Designing an antibody Fv against a colicin D immunity protein domain

The target is a protein from Pseudomonadota that contains a colicin D immunity protein domain; the sequence here may be just one domain of it. Its binding site spans helices and neighbouring loops, where many acidic side chains lie among hydrophobic ones.

Target sequence: MKRFPAIESVLKTIFNAEDGLSEDVAIRLYQRTAKSSYSNLKAELEEAFASDAVCWRDMLLTEEYEVFDADSEQEAKAYARKILWDPLFLRAPEQ

Starting Fv: VH: QVQLVQSGAEVKKPGSSVKVSCKASGGTIIDYGAHWVRQAPGQGLEWIGRILLKLGAANYNQKFKGRATITADKSTSTAYMELSSLRSEDTAVYYCARSIKHDSDNRDYWGQGTLVTVSS VL: QIQLTQSPSSLSASVGDRVTITCSASSSVNSLYWYQQKPGKAPKAWIYYIDNLLSGVPSRFSGSGSGTDYTLTISSLQPEDFATYYCQQRYDLPPTFGGGTKVEIK

Co-folded model of the target and the binder:
């Protein structure tokens, strides 16, 4: 059983480097679809980021998909926050 | 502008092998690997396999496992697909394809296709 | 592996008609692409991630769907739209294509 199925689905479908989307385009696609397509996503993100047992390097770089080849777990977690958490839950100034 | 240029058409005998090349020009193929797809005359599209460049992992459609080998040479921006033990049903146009990262143009790129004809 | 069933396999339509093509997956997917292919040419990516048109694709094209059931719609068919359309899932390995839907002039 997959521990974080919504996170995995987002990573392998939206942020998969094989799809050729730039980070900006992928983030905008994610913002448009996350609310309606991934109902458990926020809860999974809260759990995954709070856990010390999660290996973000392994979540971002698998034999099934490649999102980001981080040099450290700290870099991997920071990158995951940037693409998965910040676009949905941080407010950016507009106008 | 990125183009994928494939090697030319080939006529092969049953039991032999073919190696099709796919060279990228005008961009970097190296970051995202390549997919190989074939299309028999009058038929649909069939995925053969792909290579992921970061881990060096290749995945194949089970139908072709043991006969297909996909490799890439980053220094020349060239991907290769080799198919062994050819049979007449391997007659098809073979395409290489990849998505190329663009800030303003999210396009798949496909080679022109390579016709491989397998006949006695 | 995930099988994609396209329907219909072919259709005839007149310029100006509304055309709908369906793609049904054997299990749930959420990474579905559409390709357009004209005779003698390589396929072109047309719609990515269900409903996003690639650059240069006319706005008369749209995609929709979720889970196992997806559609491509052409709101007002034009002469340049006569082609074969393929769906593809990239959700699970191996990536698989639908059998294609050939759109012909009536």
């Amino acid at each position: 059983m997959k521990r974080f199925p919504a996170i995995e689905s987002v990573l392998k479908t939206i942020f998969n480097a094989e799809d050729g989307l730039s980070e900006d385009v992928a983030i905008r696609l994610y913002q448009r679809t996350a609310k309606s397509s991934y109902s458990n996503l926020k809860a999974e993100l809260e759990e995954a980021f709070a856990s010390d047992a999660v290996c973000w390097r392994d979540m971002l770089l698998t034999e099934e998909y490649e999102v980001f080849d981080a040099d450290s777990e700290q870099e991997a977690k920071a990158y995951a926050r940037k693409i998965l958490w910040d676009p949905l839950f941080l407010r950016a100034p507009e106008q | 502008q990125v183009q994928l240029v494939q090697s030319g058409a080939e006529v092969k005998k049953p039991g032999s092998s073919v190696k099709v090349s796919c060279k990228a020009s005008g961009g970097t193929i190296i970051d995202y690997g390549a997919h190989w797809v074939r299309q028999a005359p009058g038929q649909g599209l069939e995925w053969i396999g792909r290579i992921l460049l970061k881990l060096g992992a290749a995945n194949y459609n089970q139908k072709f496992k043991g006969r297909a080998t996909i490799t890439a040479d980053k220094s020349t921006s060239t991907a290769y697909m080799e198919l062994s033990s050819l049979r007449s049903e391997d007659t098809a146009v073979y395409y290489c394809a990849r998505s190329i990262k663009h800030d303003s143009d999210n396009r798949d790129y496909w080679g022109q296709g390579t016709l491989v004809t397998v006949s006695s | 592996q995930i099988q994609l069933t396209q329907s219909p396999s072919s259709l005839s339509a007149s310029v100006g008609d509304r055309v709908t093509i369906t793609c049904s997956a054997s299990s749930s997917v959420n990474s579905l692409y559409w390709y357009q292919q004209k005779p003698g040419k390589a396929p072109k990516a047309w719609i990515y991630y269900i409903d996003n048109l690639l650059s240069g694709v006319p706005s008369r094209f749209s995609g929709s769907g979720s889970g196992t059931d997806y559609t491509l719609t052409i709101s007002s068919l034009q002469p340049e739209d006569f082609a074969t359309y393929y769906c593809q899932q990239r959700y699970d390995l191996p990536p698989t294509f639908g059998g294609g839907t050939k759109v012909e002039i009536k």

All structures and binding effects described here are computed, not measured. Binder residues carry the prefix H: for the heavy chain or L: for the light chain, while target residues have no prefix. Numbering runs sequentially along each chain and follows no antibody scheme. Each trial makes one substitution in the reference, the best design so far, and is compared with it.

In the starting model, CDR-H2 meets E18 and the target loop from L61 to E66, while CDR-H3 lies against D19, L21 and V25. The light chain covers helical residues including K12, T13, I14, L29 and R32, and L:R90 forms a salt bridge with D19.

Trial 1. Should H:K101→G go into the affinity-maturation round?

Prediction: No; it seems to undermine binding. This CDR-H3 lysine only grazes G20, L21, S22 and E23, yet with glycine the Fv cannot be placed reliably on the target. Such faint contacts explain little, though glycine may loosen the loop, and it removes a positive charge near an acidic surface.

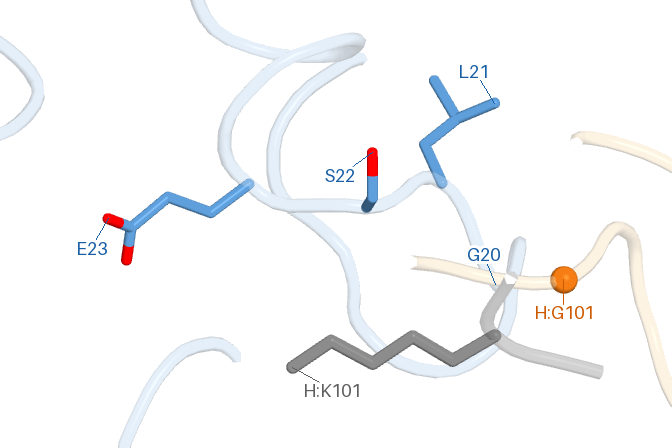
H:K101→G beside G20, L21, S22 and E23, with the old side chain in gray, the new residue in orange and target residues in blue. Each close-up shows one of several predicted models, with close polar atoms joined by dashes; the description keeps to bonds found in a majority of the models.

Trial 2. Is the effect of L:S31→Q on interface affinity enhancing, neutral or detrimental?

Prediction: Neutral. In CDR-L1, serine rests against T13. The longer glutamine keeps that contact and hydrogen-bonds to the T13 backbone and to D19, while L:Y48 gains contact with V25. The cost of ordering and desolvating a flexible amide may offset the new bonds. The reference keeps serine.

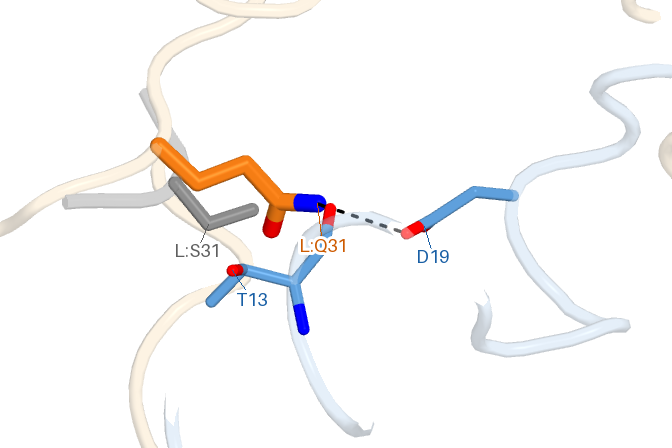
L:S31→Q with target residues T13 and D19.

Trial 3. Does L:N52→G make the binder–target association less stable?

Prediction: Yes, the modelled association becomes less stable. The CDR-L2 asparagine hydrogen-bonds to R32. Glycine has no side chain to offer the arginine, and the variant has no dependable binding mode. Losing that bond is a plausible cause, as is added backbone flexibility.

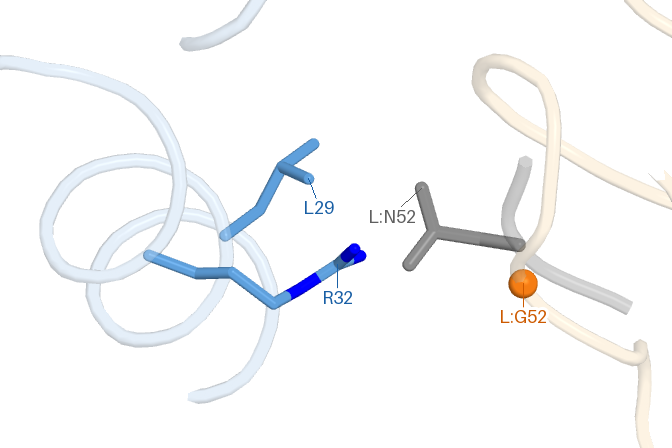
L:N52→G with target residues L29 and R32.

Trial 4. Would H:L55→T leave the Fv binding any differently from the reference?

Prediction: No, essentially no differently. This CDR-H2 leucine lies against L61, T62 and E63. The smaller threonine retains the L61 contact and gains a backbone hydrogen bond to E66; elsewhere, L:D51 forms a salt bridge with R32. Lost packing and new polar contacts appear to balance, and leucine stays.

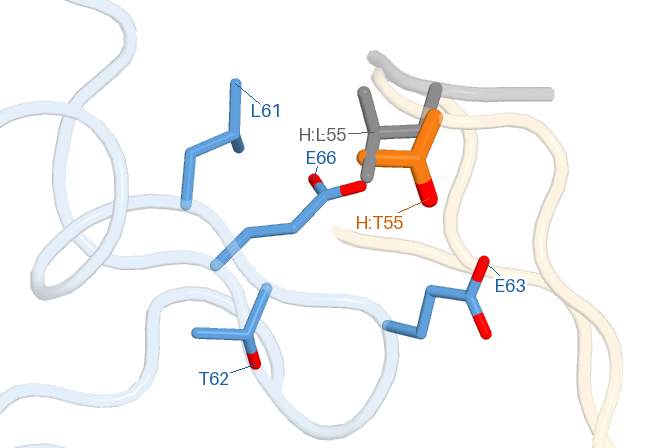
H:L55→T with target residues L61, T62, E63 and E66.

Trial 5. Does L:Y48→W give the target a stronger partner than the reference?

Prediction: No, a weaker one is expected. Although it is a framework residue, L:Y48 sits directly against L21. Tryptophan is also aromatic, but the variant's position on the target is uncertain. Its larger ring system may fit poorly where tyrosine lies comfortably.

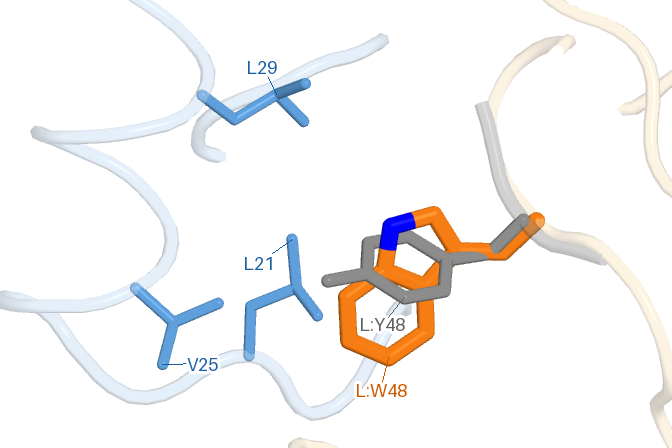
L:Y48→W laid onto the reference pose, with target residues L21, V25 and L29.

Trial 6. Would the L:Y33→V variant bind more weakly than the reference, or more strongly?

Prediction: More weakly, most likely. This CDR-L1 tyrosine makes only marginal contact with D19, and no convincing complex emerges with valine. The direct contact hardly explains the loss; the ring may instead support neighbouring binder residues.

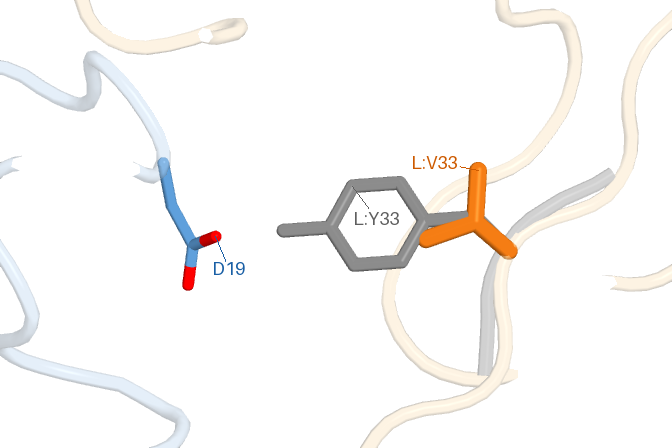
L:Y33→V laid onto the reference pose, with target residue D19.

Trial 7. Should L:S31→A be included in affinity maturation?

Prediction: No; it appears to weaken binding. Alanine removes just the hydroxyl from the serine that meets T13, and the bound arrangement becomes unclear. Since glutamine is tolerated, this position may need polarity more than a particular size.

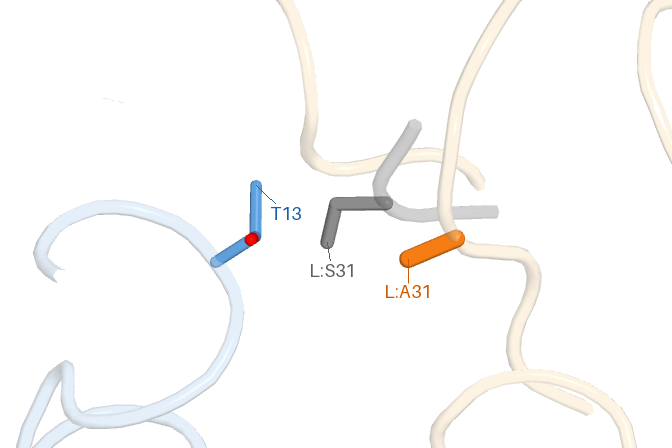
L:S31→A with target residue T13.

Trial 8. How does L:S31→G rate for affinity: enhancing, neutral or detrimental?

Prediction: Detrimental. Glycine removes the whole side chain facing T13, and the model settles on no reliable complex. Together with alanine and glutamine, this suggests a preference for a side chain capable of hydrogen bonding.

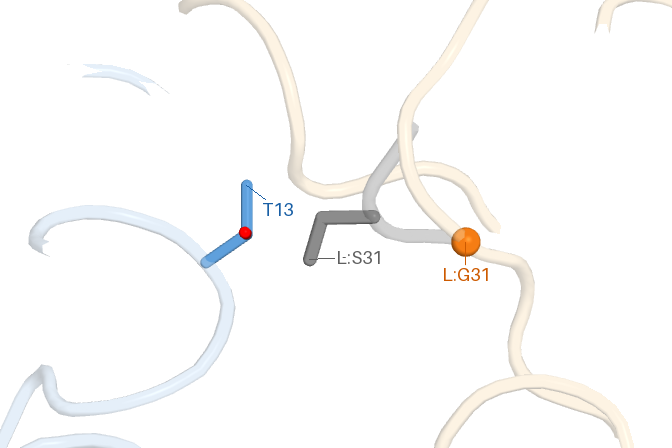
L:S31→G with target residue T13.

Trial 9. Does H:R50→D destabilize the association?

Prediction: Yes, the association is computed to be less stable. The CDR-H2 arginine lies along E18 and forms a salt bridge with it. Aspartate is shorter and oppositely charged, so it probably trades attraction for repulsion. Its actual contacts cannot be read, because the variant's placement is too uncertain.

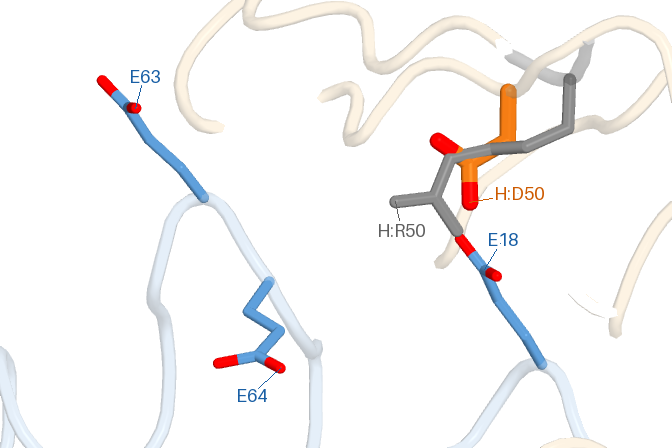
H:R50→D with target residues E18, E63 and E64.

Trial 10. Would L:Y48→I change how tightly the Fv binds?

Prediction: Yes, it would bind more weakly. Isoleucine keeps hydrophobic character at the position facing L21, yet yields no well-defined complex. With tryptophan also disfavored, the shape of tyrosine, or perhaps its hydroxyl, seems to matter beyond hydrophobicity alone.

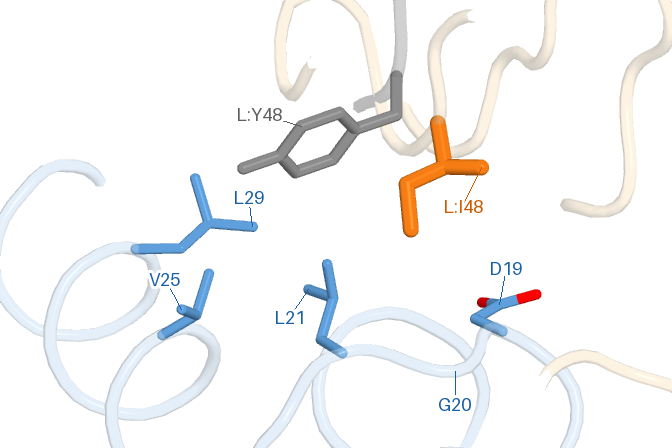
L:Y48→I with target residues D19, G20, L21, V25 and L29.

Trial 11. Does L:Y33→A make the Fv a stronger partner for the target?

Prediction: No, a weaker one. Alanine leaves a methyl group where tyrosine just reaches D19, and the binding mode is unresolved. As with valine, removing the ring may leave a gap that disturbs the binder's own surface.

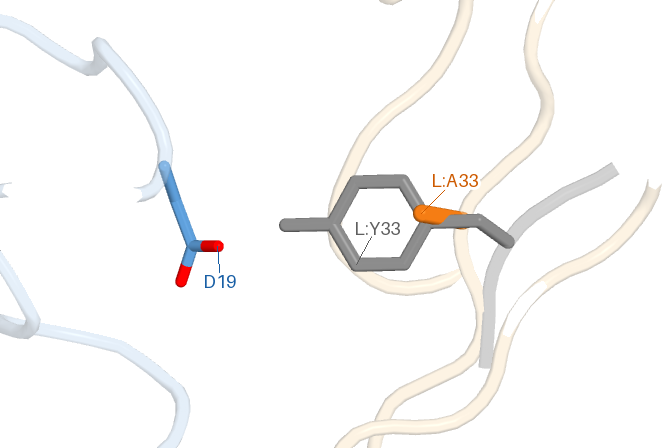
L:Y33→A with target residue D19.

Trial 12. Would binding with L:Y33→N be weaker or stronger than in the reference?

Prediction: Weaker, most likely. Asparagine could in principle hydrogen-bond to an aspartate such as D19, but it too gives no trustworthy complex. Smaller residues fare poorly here whether polar or nonpolar, which points to tyrosine's bulk or reach.

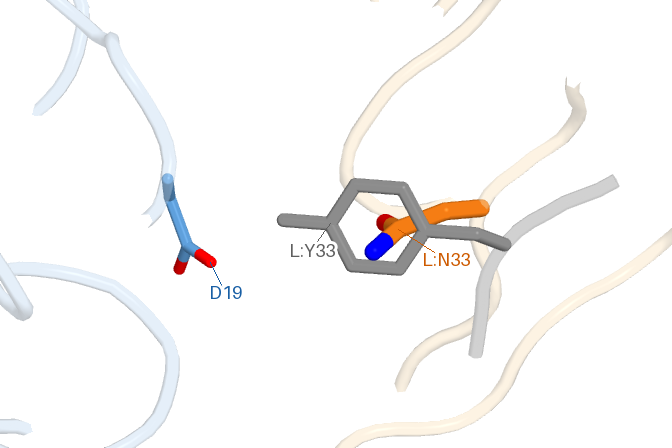
L:Y33→N with target residue D19.

Trial 13. Does H:I100→T belong in the affinity-maturation round?

Prediction: No; it seems to reduce binding. The CDR-H3 isoleucine merely brushes G20, and with the smaller, more polar threonine the Fv has no clear placement. Target contacts do not account for this, though isoleucine may help hold the loop in shape.

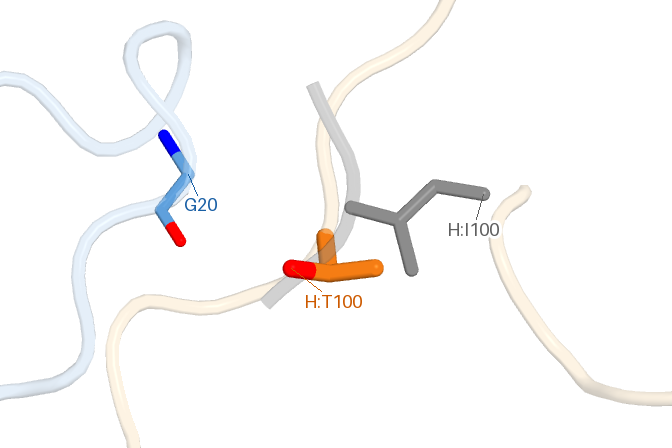
H:I100→T laid onto the reference pose, with target residue G20.

Trial 14. Is H:K54→I enhancing, neutral or detrimental for affinity?

Prediction: Enhancing. The CDR-H2 lysine rests against L61 and E66 without forming a salt bridge. Isoleucine keeps those contacts, reaches D69 and adds a backbone hydrogen bond to E66. Next door, H:L55 gains its own backbone bond to E66 while losing contact with E63, and L:D51 forms a salt bridge with R32.

A branched hydrophobic side chain may seat CDR-H2 better against the target loop, so even among acidic residues a positive charge is not always preferred. H:K54→I is carried forward in the new reference.

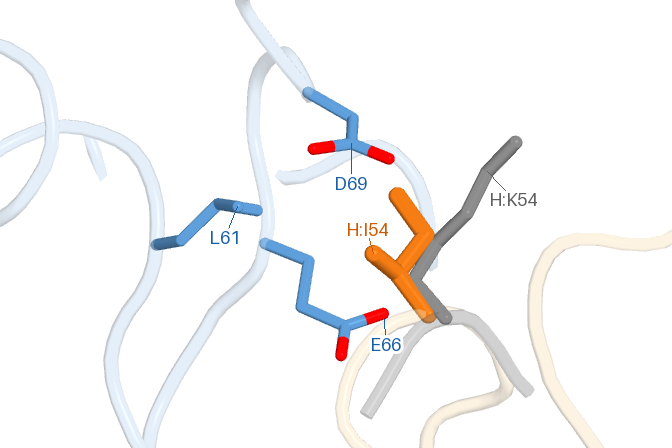
H:K54→I with target residues L61, E66 and D69.

Trial 15. Does H:R107→K make the complex less stable?

Prediction: No, modelled stability is about the same. This CDR-H3 arginine only skims G20, and lysine makes no persistent contact with the target. Keeping the charge at a peripheral position probably changes little. Arginine remains in the reference.

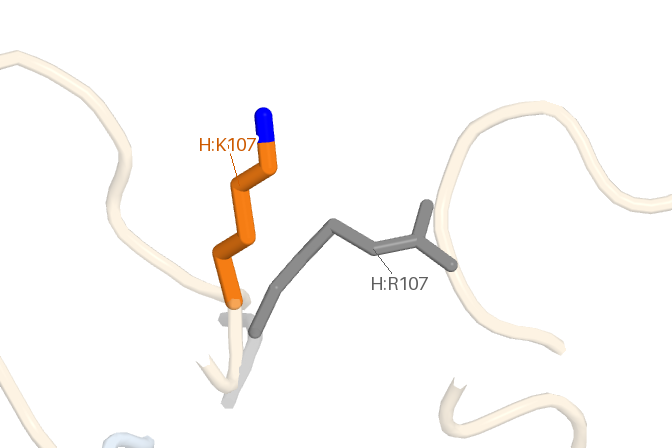
H:R107→K, with no target residue near enough to be drawn.

Trial 16. Would the Fv bind any differently with L:Y48→R?

Prediction: Yes, far more weakly. Arginine replaces the ring lying against L21 with a flexible, charged side chain, and no credible bound arrangement is found. Like tryptophan and isoleucine, it presumably loses tyrosine's fit, and it may also pay for placing a charge beside hydrophobic L21, V25 and L29. Tyrosine stays.

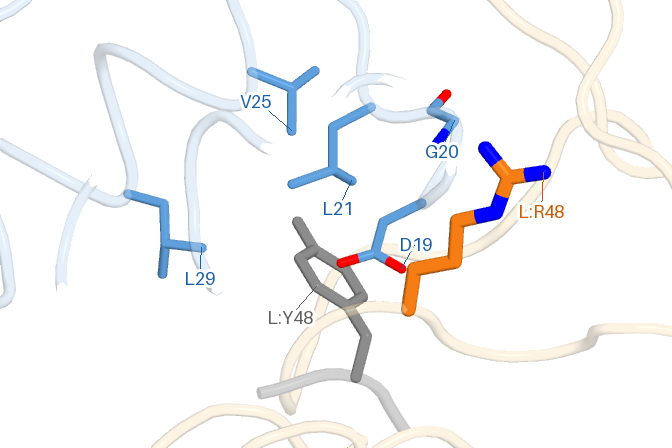
L:Y48→R with target residues D19, G20, L21, V25 and L29.

Trial 17. Does L:P95→R offer the target a stronger partner than the reference?

Prediction: Yes, a far stronger partner is expected. The CDR-L3 proline has no lasting contact with the target, whereas arginine forms salt bridges with E18 and D19. Its length and positive charge seem well suited to this acidic pair, which H:R50 and L:R90 already engage. L:P95→R joins H:K54→I in the reference.

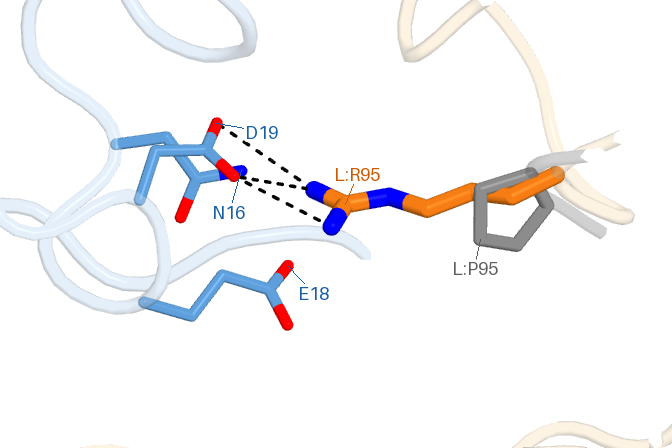
L:P95→R with target residues N16, E18 and D19.

Trial 18. Would the H:L52→G variant bind more weakly or more strongly than the reference?

Prediction: More strongly, most likely. This CDR-H2 leucine contacts E18, E64, Y65 and E66, while glycine only grazes E18 and E66. H:R50 shifts its hydrogen bond from the backbone of E64 to that of E63 and now lies against E64. A close approach between the like charges of L:D92 and E64 disappears, although L:R95 also loses its salt bridge with E18.

Removing hydrophobic bulk from this acidic neighbourhood may let the surrounding residues settle more favorably, but no single contact can be given the credit. The substitution is kept.

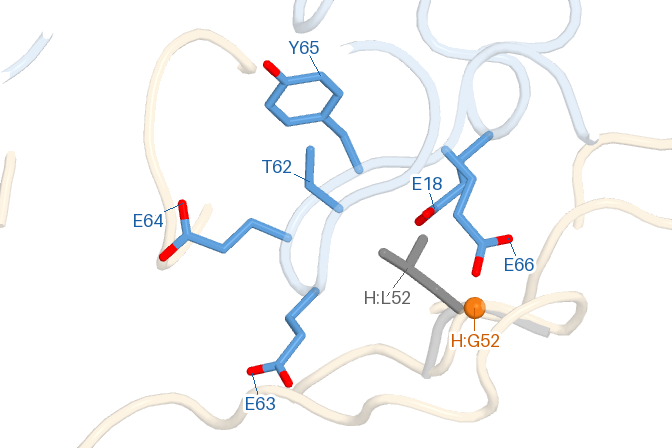
H:L52→G with target residues E18, T62, E63, E64, Y65 and E66.

The best design overall is H:K54→I/L:P95→R/H:L52→G. It is predicted to bind far better than the starting Fv, and its interface is modelled with confidence.

Final Fv: VH: QVQLVQSGAEVKKPGSSVKVSCKASGGTIIDYGAHWVRQAPGQGLEWIGRIGLILGAANYNQKFKGRATITADKSTSTAYMELSSLRSEDTAVYYCARSIKHDSDNRDYWGQGTLVTVSS VL: QIQLTQSPSSLSASVGDRVTITCSASSSVNSLYWYQQKPGKAPKAWIYYIDNLLSGVPSRFSGSGSGTDYTLTISSLQPEDFATYYCQQRYDLPRTFGGGTKVEIK

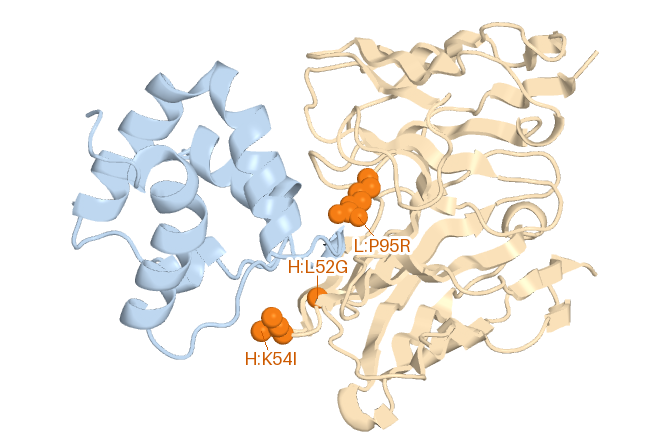
The whole final complex, with the target in pale blue, the binder in pale orange and side chains that differ from the start as orange spheres.

For this target, the predictions favor long, positively charged side chains directed at E18 and D19. H:R50 pairs with E18, supported by a hydrogen bond from H:H35, while L:R90 and L:R95 pair with D19. Along the loop from L61 to D69, they favor hydrophobic H:I54, backbone hydrogen bonds from H:L53, H:I54 and H:L55 to E66, and the room left by H:G52. On the light chain, they favor tyrosine at L:48 against L21 and V25, a polar side chain at L:31 beside T13, and asparagine at L:52 to bond with R32.

Glutamine at L:31, threonine at H:55 and lysine at H:107 are tolerated without predicted gain. The predictions argue against reversing the charge of H:R50, replacing L:Y48 (especially with arginine), and shrinking L:Y33, H:I100 or H:K101, which appear to matter despite their scant contact with the target.